# Swap by swap: a nanobody against a HEPN domain-containing protein

The target was a HEPN domain-containing protein from Cytophagales.

Target sequence: MKPISELVWNRAVETLDDATANLQDERYLVAVNRSYYAVFYALTVLLYEKEHLNTKSHSGAHAKFRELYIKTGEFQKKASTWLDKVWELRQAGDYDFDEHITGEEAEQAVESARLFIKATANYFEK

Starting nanobody, numbered sequentially rather than by an antibody scheme: QVQLQESGGGLVQAGGSLRLSCKASGITVSDALMTWYRQAPGKERELVALILPDGVPLTVDSVKGRFTISRDNVQNTVYLEMNNLKPEDTAVYYCNAIDIDLSLEYWGQGTQVTVSS

Co-folded model of the target and the binder:
């Protein structure tokens, strides 16, 4: 793993721990926010390690992940579902100040992040 | 179009300080992974520091305590404050941005830092 990827990966793991702690404290919006960034950091590592970040592509990160890791069989299709859930819940929380994130939604976000981080850790044999 | 413009490099004596700037346009620095790299003559480009979208700064051990990365979201600018500079810090310094939503990586043109003994 490249040096920057190791640093970002360590941050992903720490951010997941933060998400879990905030869920336990019933800080649901914060838990969703931390879940999103944990997944974002892990996804950044995955995309950077294959050197497929370049100025010629406008495909979203989820589409790139599916192309590079799902279509190849390196990750199971369900990993894309975990990404989509975390992304969906973060967008709901960011764009609607009156929207309440429920405990169930926050739990789903944290669980999806945990599963994605676990799958990524297994991929890098960590 | 995304553009990263580095500035603030120059010639400085050992023990001196410089502050590098990376002004971004076409990308919001708080939505990207912003990184400083450097490349000395005849060497590979190496990581120096990065700042995560949530504002957490990380530095490599070789510059820890001397270099500080920071970000100004209003100016859409990332900084590298370099203190106690040494001749081995002589390099071209590059700003890098990774926009995860678009799966894109961008590089600046670089700014020369030369530290004389």
């Amino acid at each position: 793993m490249k040096p920057i990827s190791e640093l970002v990966w360590n941050r992903a793991v720490e951010t997941l721990d933060d998400a879990t702690a905030n869920l336990q404290d019933e800080r649901y919006l914060v838990a969703v926010n931390r879940s999103y960034y944990a997944v974002f950091y892990a996804l950044t590592v995955l995309l950077y390690e294959k050197e497929h970040l370049n100025t010629k592509s406008h495909s979203g990160a989820h589409a790139k992940f599916r192309e590079l890791y799902i279509k190849t069989g390196e990750f199971q299709k369900k990993a894309s579902t975990w990404l989509d859930k975390v992304w969906e819940l973060r967008q709901a929380g960011d764009y609607d100040f009156d929207e309440h994130i429920t405990g169930e939604e926050a739990e789903q976000a944290v669980e999806s992040a945990r599963l994605f981080i676990k799958a990524t850790a297994n991929y890098f044999e960590k | 179009q995304v553009q990263l413009q580095e500035s603030g490099g120059g010639l400085v004596q050992a023990g001196g300080s410089l502050r590098l700037s990376c002004k971004a346009s076409g990308i919001t620095v708080s939505d990207a992974l912003m990184t400083w790299y450097r490349q000395a003559p005849g060497k590979e480009r190496e990581l120096v520091a990065l700042i995560l979208p949530d504002g957490v700064p990380l530095t490599v051990d070789s510059v820890k305590g001397r270099f500080t990365i920071s970000r100004d979201n209003v100016q859409n600018t990332v900084y590298l404050e370099m203190n106690n500079l040494k001749p081995e810090d002589t390099a071209v310094y590059y700003c890098n941005a990774i926009d995860i939503d678009l799966s894109l990586e961008y590089w600046g043109q670089g700014t020369q830092v030369t530290v004389s003994s």

All structures and binding outcomes described here were computed, and none was measured.

## Ile100Phe + Ser103Gly + Glu105Asp

This mutant of the binder's CDR3 loop was predicted to bind worse than the starting design, which remained the template, the best design so far. Ile100 had rested against target Phe40 and Glu105 against target Leu53, while Ser103 grazed target Ser59, Gly60 and Ala61. The mutant could not be placed reliably, so crowding by the ring or loosening by glycine remained guesses.

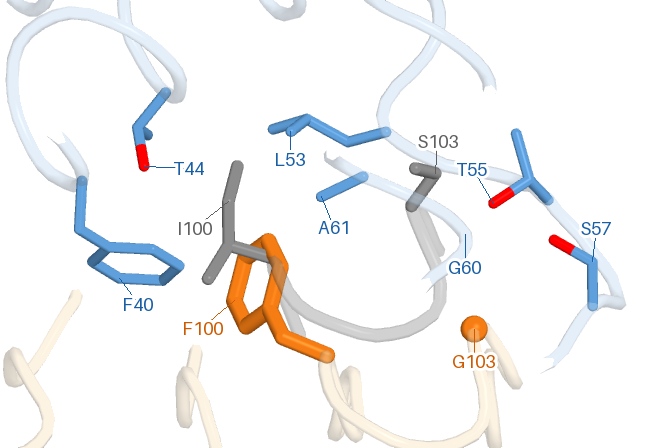
Ile100Phe and Ser103Gly near target Phe40, Thr44 and Ala61, with old side chains gray, new ones orange and target residues blue. Throughout, dashed lines are the polar contacts of just the one model drawn; only those that persist from model to model count as bonds in the text.

## Leu58Phe + Asp101His + Glu105Phe

These swaps left predicted binding about the same, and the template was kept. In CDR2, Phe58 added target Ile4 and Val8 to leucine's contact with target Leu7. In CDR3, Phe105 held target Leu53 and also reached Leu47 and Ala61. However, His101 only brushed target Trp87, where aspartate had packed. Gains and losses may have cancelled.

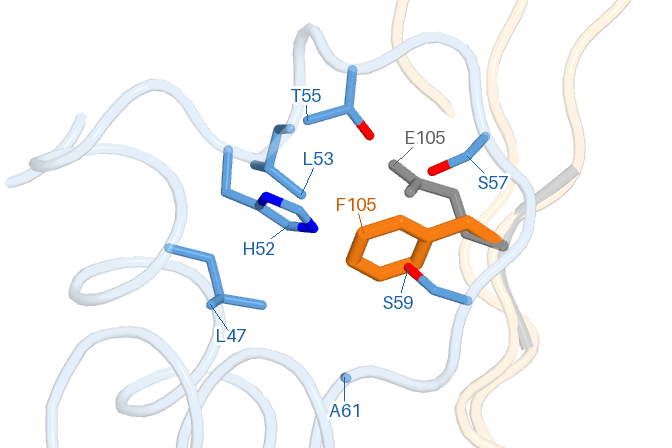
Glu105Phe near target Leu47, Leu53 and Ala61, with the old binder laid onto the new pose.

## Leu52Pro + Ser103Pro

The double proline mutant was predicted to bind far worse. Leu52 in CDR2 had lain against target Arg11 and Tyr41, whereas Ser103 made only glancing contact. No dependable pose emerged. Proline restricts the backbone and removes an amide hydrogen, so either loop could have been distorted.

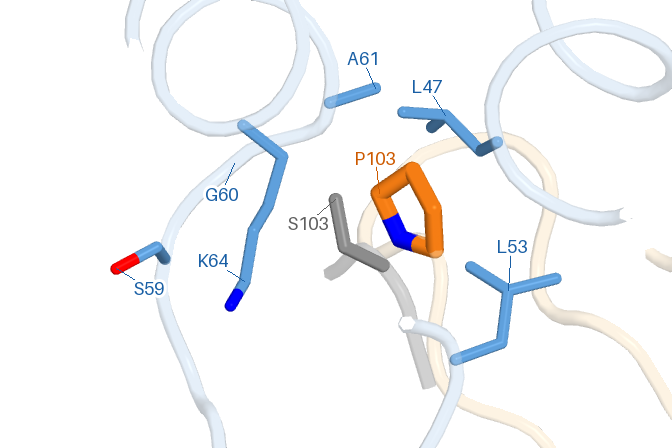
Ser103Pro near target Ser59, Gly60 and Ala61, with the mutant laid onto the template's pose.

## Pro53Ile + Ile98Tyr + Leu104Ile

Predicted binding was far worse with these three swaps. Pro53 in CDR2 had nestled among target Tyr37, Phe40 and Tyr41. In CDR3, Ile98 had met target Leu53, and Leu104 had skimmed target His58. Losing a compact, rigid ring beside the aromatic patch may have hurt, but the mutant's placement was too uncertain to tell.

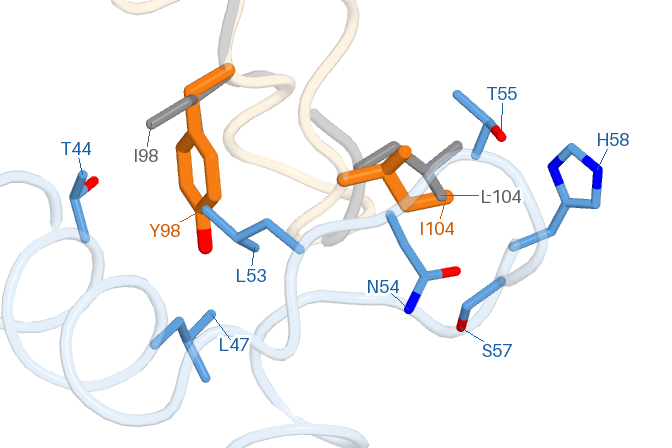
Ile98Tyr and Leu104Ile near target Leu53 and His58, with the mutant laid onto the template's pose.

## Asp31Glu + Leu33Ala + Thr35Gly

This CDR1 mutant was predicted to bind worse. Binder positions 31 and 35 had no lasting target contact before or after. Ala33 packed against target Phe40, whereas leucine had only grazed target Thr44. The contacts did not explain the decline; perhaps the smaller residues supported the binder's own loops less well.

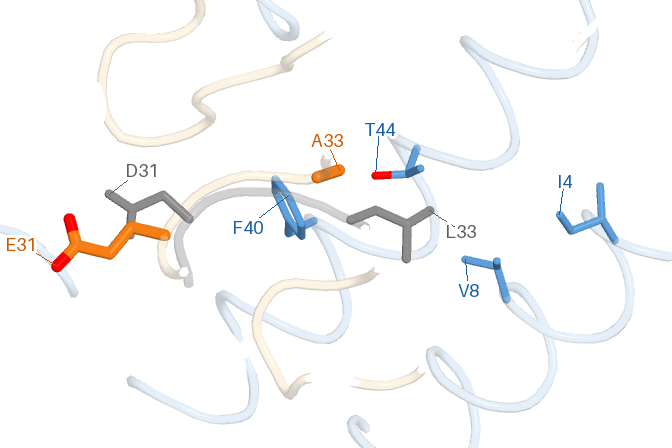
Leu33Ala and Asp31Glu with target Ile4, Val8, Phe40 and Thr44.

## Val56Tyr + Ile98Leu + Leu104Ala

This combination was predicted to bind better and became the template. In CDR2, Tyr56 lay against target Arg11, which valine had scarcely reached; an aromatic ring offers a broad surface for arginine. Leu98 kept target Leu53 and added Tyr48, while binder position 104 stayed peripheral.

Elsewhere, contact with target Tyr37 passed from binder Pro53 to Asp54, and binder Glu105 gained a backbone-to-backbone hydrogen bond with target Leu53. Fuller packing plausibly helped, though no single swap could be credited.

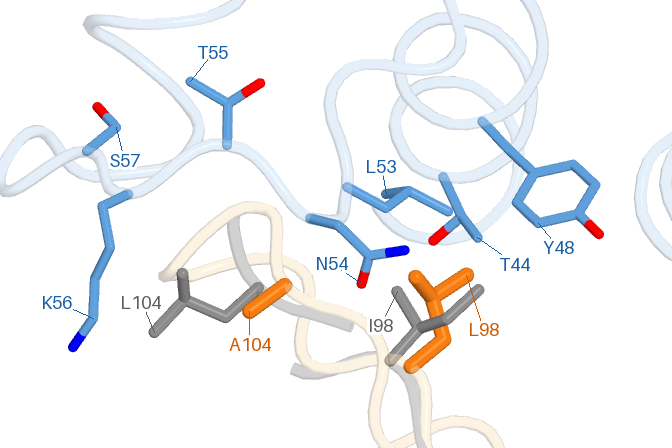
Ile98Leu and Leu104Ala near target Thr44, Tyr48 and Leu53.

## Asp101Leu + Leu102Ala + Ser103Val

With these adjacent CDR3 swaps, the nanobody was predicted to bind better, and all three were carried forward. Leu101 preserved the backbone hydrogen bond that aspartate made with target Ala61 and added packing against target Phe40 and Trp87. Val103 settled against target Leu53 and Lys64, which serine had touched lightly. Binder position 102 still only skimmed target Ser57 and Ser59.

Nonpolar side chains probably suited this surface, since burying them against aromatic rings avoids the cost of stripping water from a charge.

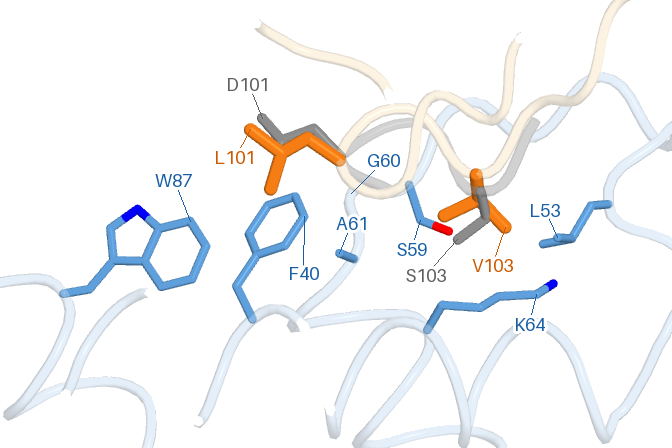
Ser103Val and Asp101Leu near target Phe40, Leu53, Ala61, Lys64 and Trp87.

## Leu50Ile + Tyr56His + Leu101Val

The prediction for this mutant was far worse binding. In CDR2, Ile50 made firmer contact with target Ile4, and His56 stayed on target Arg11. Binder Asp54 gained a salt bridge to that arginine but lost target Tyr37. Val101 had no steady contact, giving up target Phe40, Trp87 and the backbone bond to Ala61. That loss was the likeliest cause: valine is shorter than leucine and branches closer to the backbone.

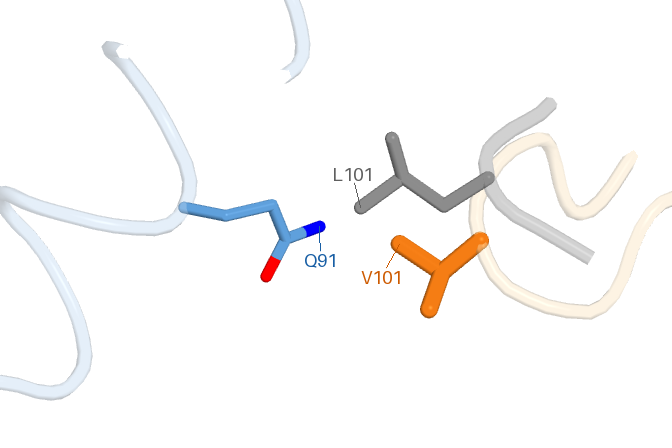
Leu101Val with target Gln91, the old binder laid onto the new pose.

## Leu98Tyr + Val103Ala

This pair was predicted to bind far worse than the template. Tyr98 kept target Tyr48 and gained Thr44, Ala103 kept target Lys64, and binder Leu52 picked up target Val8. Yet both swapped positions let go of target Leu53, suggesting that covering this hydrophobic loop residue mattered more than the new contacts.

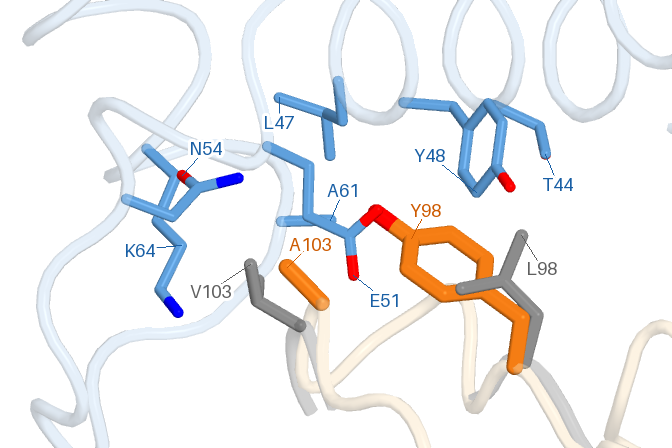
Val103Ala and Leu98Tyr near target Thr44, Tyr48 and Lys64.

## Leu33Val + Glu105Tyr

Together these swaps made predicted binding far worse. The nanobody adopted a different pose, in which Tyr105 lacked glutamate's packing against target Leu53 and only brushed target Glu51 and Ser57 through Ser59. Val33, like leucine, hardly engaged the target. Because the whole binder moved, the lost contact could have been cause or consequence.

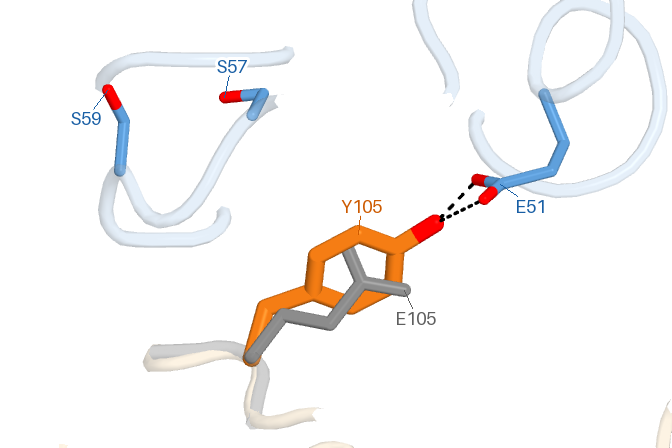
Glu105Tyr near target Glu51, Ser57 and Ser59, with the old binder laid onto the new pose.

## Ala32Val + Ile100Thr

This mutant was predicted to bind far better and took over as the template. Thr100 retained isoleucine's packing against target Phe40 and Thr44, added target Leu43 and hydrogen-bonded to target Thr44. Threonine branches like isoleucine but is smaller and carries a hydroxyl, which seemed to suit a mostly nonpolar helix face with a hydroxyl of its own.

Binder Leu33 also gained packing against target Thr44, as did framework Leu47 against target Pro3. Position 32 in CDR1 made no steady contact with either side chain, but an indirect contribution from valine could not be excluded.

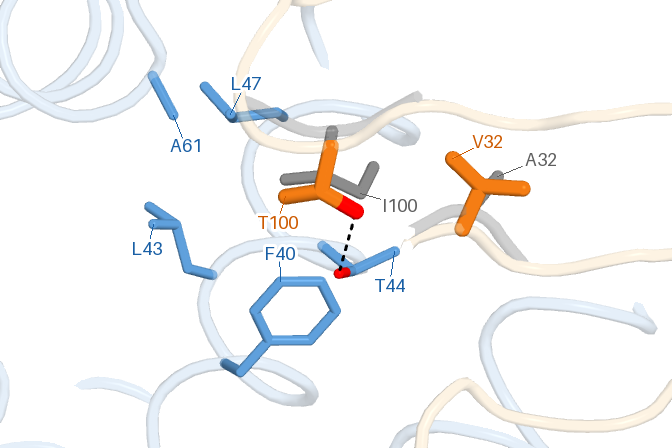
Ile100Thr and Ala32Val with target Phe40, Leu43 and Thr44.

## Leu50Phe + Pro53Tyr + Glu105Ile

For this trio, far worse binding was predicted. Phe50 traded target Ile4 for Leu7 and Val8, Tyr53 extended from target Phe40 to Tyr37 and Tyr41, and Ile105 stayed on target Leu53. Meanwhile, binder Leu33, Leu47 and Val103 lost target Thr44, Pro3 and Ala61, respectively. The larger rings may have won local contacts at the expense of the overall fit.

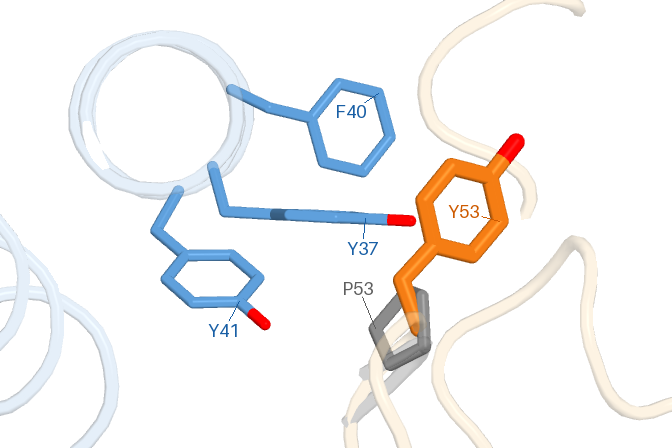
Pro53Tyr beside target Tyr37, Phe40 and Tyr41.

## Asp54Ile + Tyr56Phe + Thr100Gln

The mutant carrying these swaps was predicted to bind far worse. Asp54 had formed a salt bridge with target Arg34 and a hydrogen bond with target Tyr41, neither possible for isoleucine's side chain. In a changed pose, Ile54 met target Phe40 and Lys56 through His58, and Phe56 left target Arg11 for the aromatic patch. Gln100 abandoned target Thr44 and bonded to the backbone of target Tyr48, His52 and Leu53. These new partners apparently could not replace the old ones.

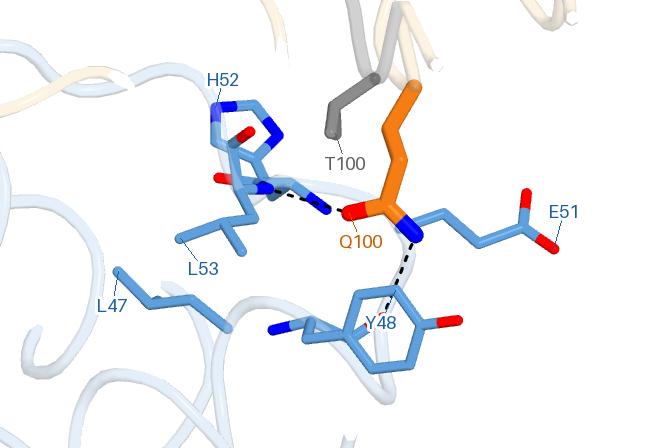
Thr100Gln near target Tyr48, His52 and Leu53, with the old binder laid onto the new pose.

## Tyr56Lys + Tyr106Asp

Exchanging these tyrosines for charged residues gave far worse predicted binding. Tyr56 had leaned on target Arg11, while Tyr106 in CDR3 had no steady target partner. Lysine might have repelled the arginine, but there was no trustworthy pose in which to check.

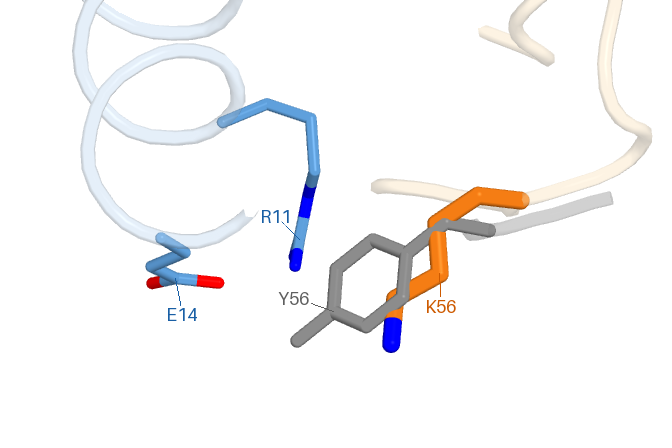
Tyr56Lys near target Arg11 and Glu14.

## Tyr56Thr + Leu101Met + Val103Ala

This set was predicted to bind worse. Thr56 stayed against target Arg11 and added a hydrogen bond, and binder Asp54 gained a salt bridge to the same arginine. Met101 preserved leucine's contacts. Ala103, however, kept only faint contacts where valine had packed against target Leu53, Ser57, Ala61 and Lys64. This echoed the earlier Val103Ala mutant, although neither tested that swap alone.

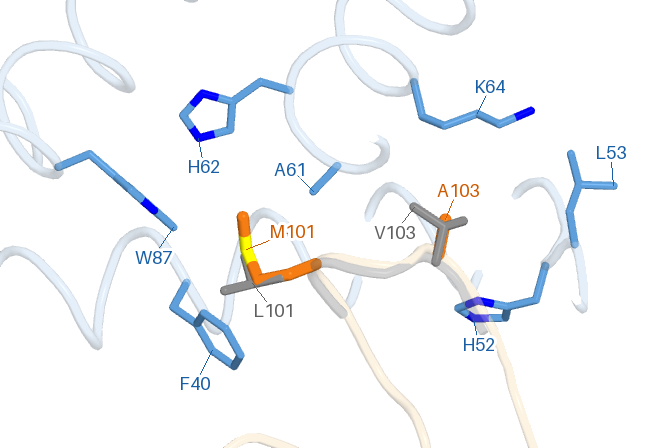
Val103Ala and Leu101Met near target Phe40, Leu53, Lys64 and Trp87.

## Leu33Glu + Asp54Glu + Leu98Ala

Binding was predicted to be far worse after these swaps. Leu33 had covered target Thr44, and Leu98 target Tyr48 and Leu53. With no reliable pose, several explanations stayed open: a buried charge at binder position 33, lost packing at 98, or a glutamate too long for Asp54's bonds to target Arg34 and Tyr41.

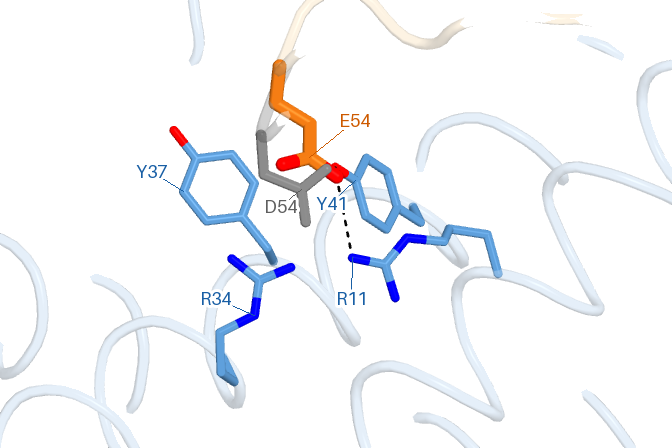
Asp54Glu near target Arg11, Arg34, Tyr37 and Tyr41.

## Asp54Ser + Leu101Gly

This double mutant was predicted to bind far worse, so the template stood. Serine removed the charge that paired with target Arg34, and glycine removed the side chain lying against target Phe40 and Trp87. Either loss could have mattered, but the mutant's position on the target was unresolved.

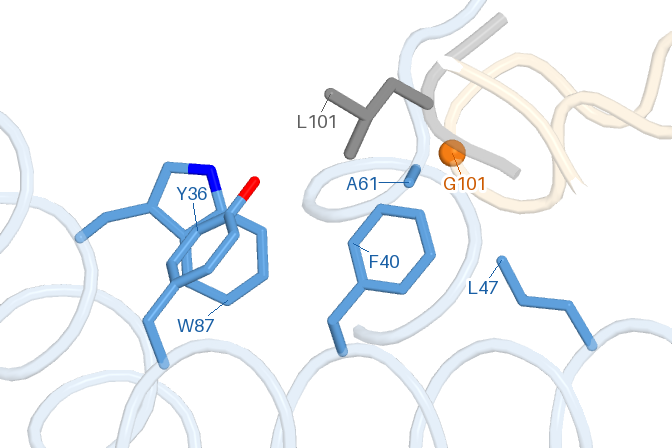
Leu101Gly near target Phe40, Ala61 and Trp87, with the mutant laid onto the template's pose.

## The resulting design

The best design carried Ala32Val + Val56Tyr + Ile98Leu + Ile100Thr + Asp101Leu + Leu102Ala + Ser103Val + Leu104Ala. It was predicted to bind far better than the start, with a confidently modelled interface.

Its sequence: QVQLQESGGGLVQAGGSLRLSCKASGITVSDVLMTWYRQAPGKERELVALILPDGYPLTVDSVKGRFTISRDNVQNTVYLEMNNLKPEDTAVYYCNALDTLAVAEYWGQGTQVTVSS

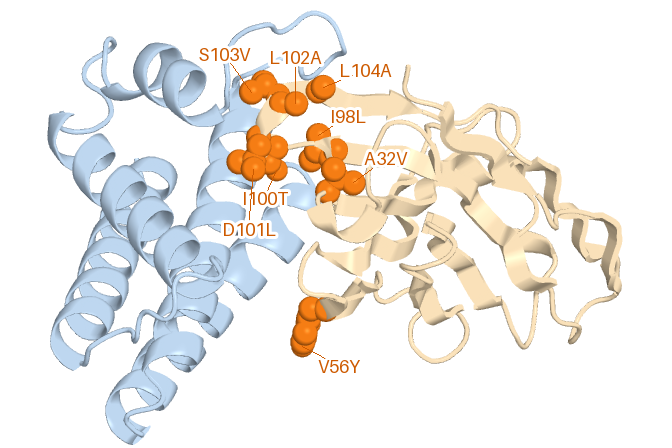
The whole final complex, with the target pale blue, the binder pale orange and side chains that differ from the start as orange spheres.

## What this target wants from a binder

In CDR3, the predictions favored moderately sized, mostly nonpolar side chains: Leu98 on target Tyr48 and Leu53, Leu101 on target Phe40 and Trp87, and Val103 among target Leu53, Ser57, Ala61 and Lys64. Hydrogen bonds accompanied this packing, from Thr100 to target Thr44 and from Leu101's backbone to target Ala61.

In CDR2, they favored Asp54 facing target Arg34 and Tyr41, a compact Pro53 on target Phe40, and Leu52 and Tyr56 against target Arg11. Binder leucines 47, 50 and 58 covered the target's N-terminal helix.

The predictions disfavored mutants that shortened binder positions 101 or 103, replaced Asp54, introduced loop prolines, or put aromatic rings at 50, 53, 98 or 100. Because swaps always came in groups, each preference remained an inference. Overall, they favored adding contacts while preserving those with target Arg34, Phe40, Thr44, Leu53 and Trp87.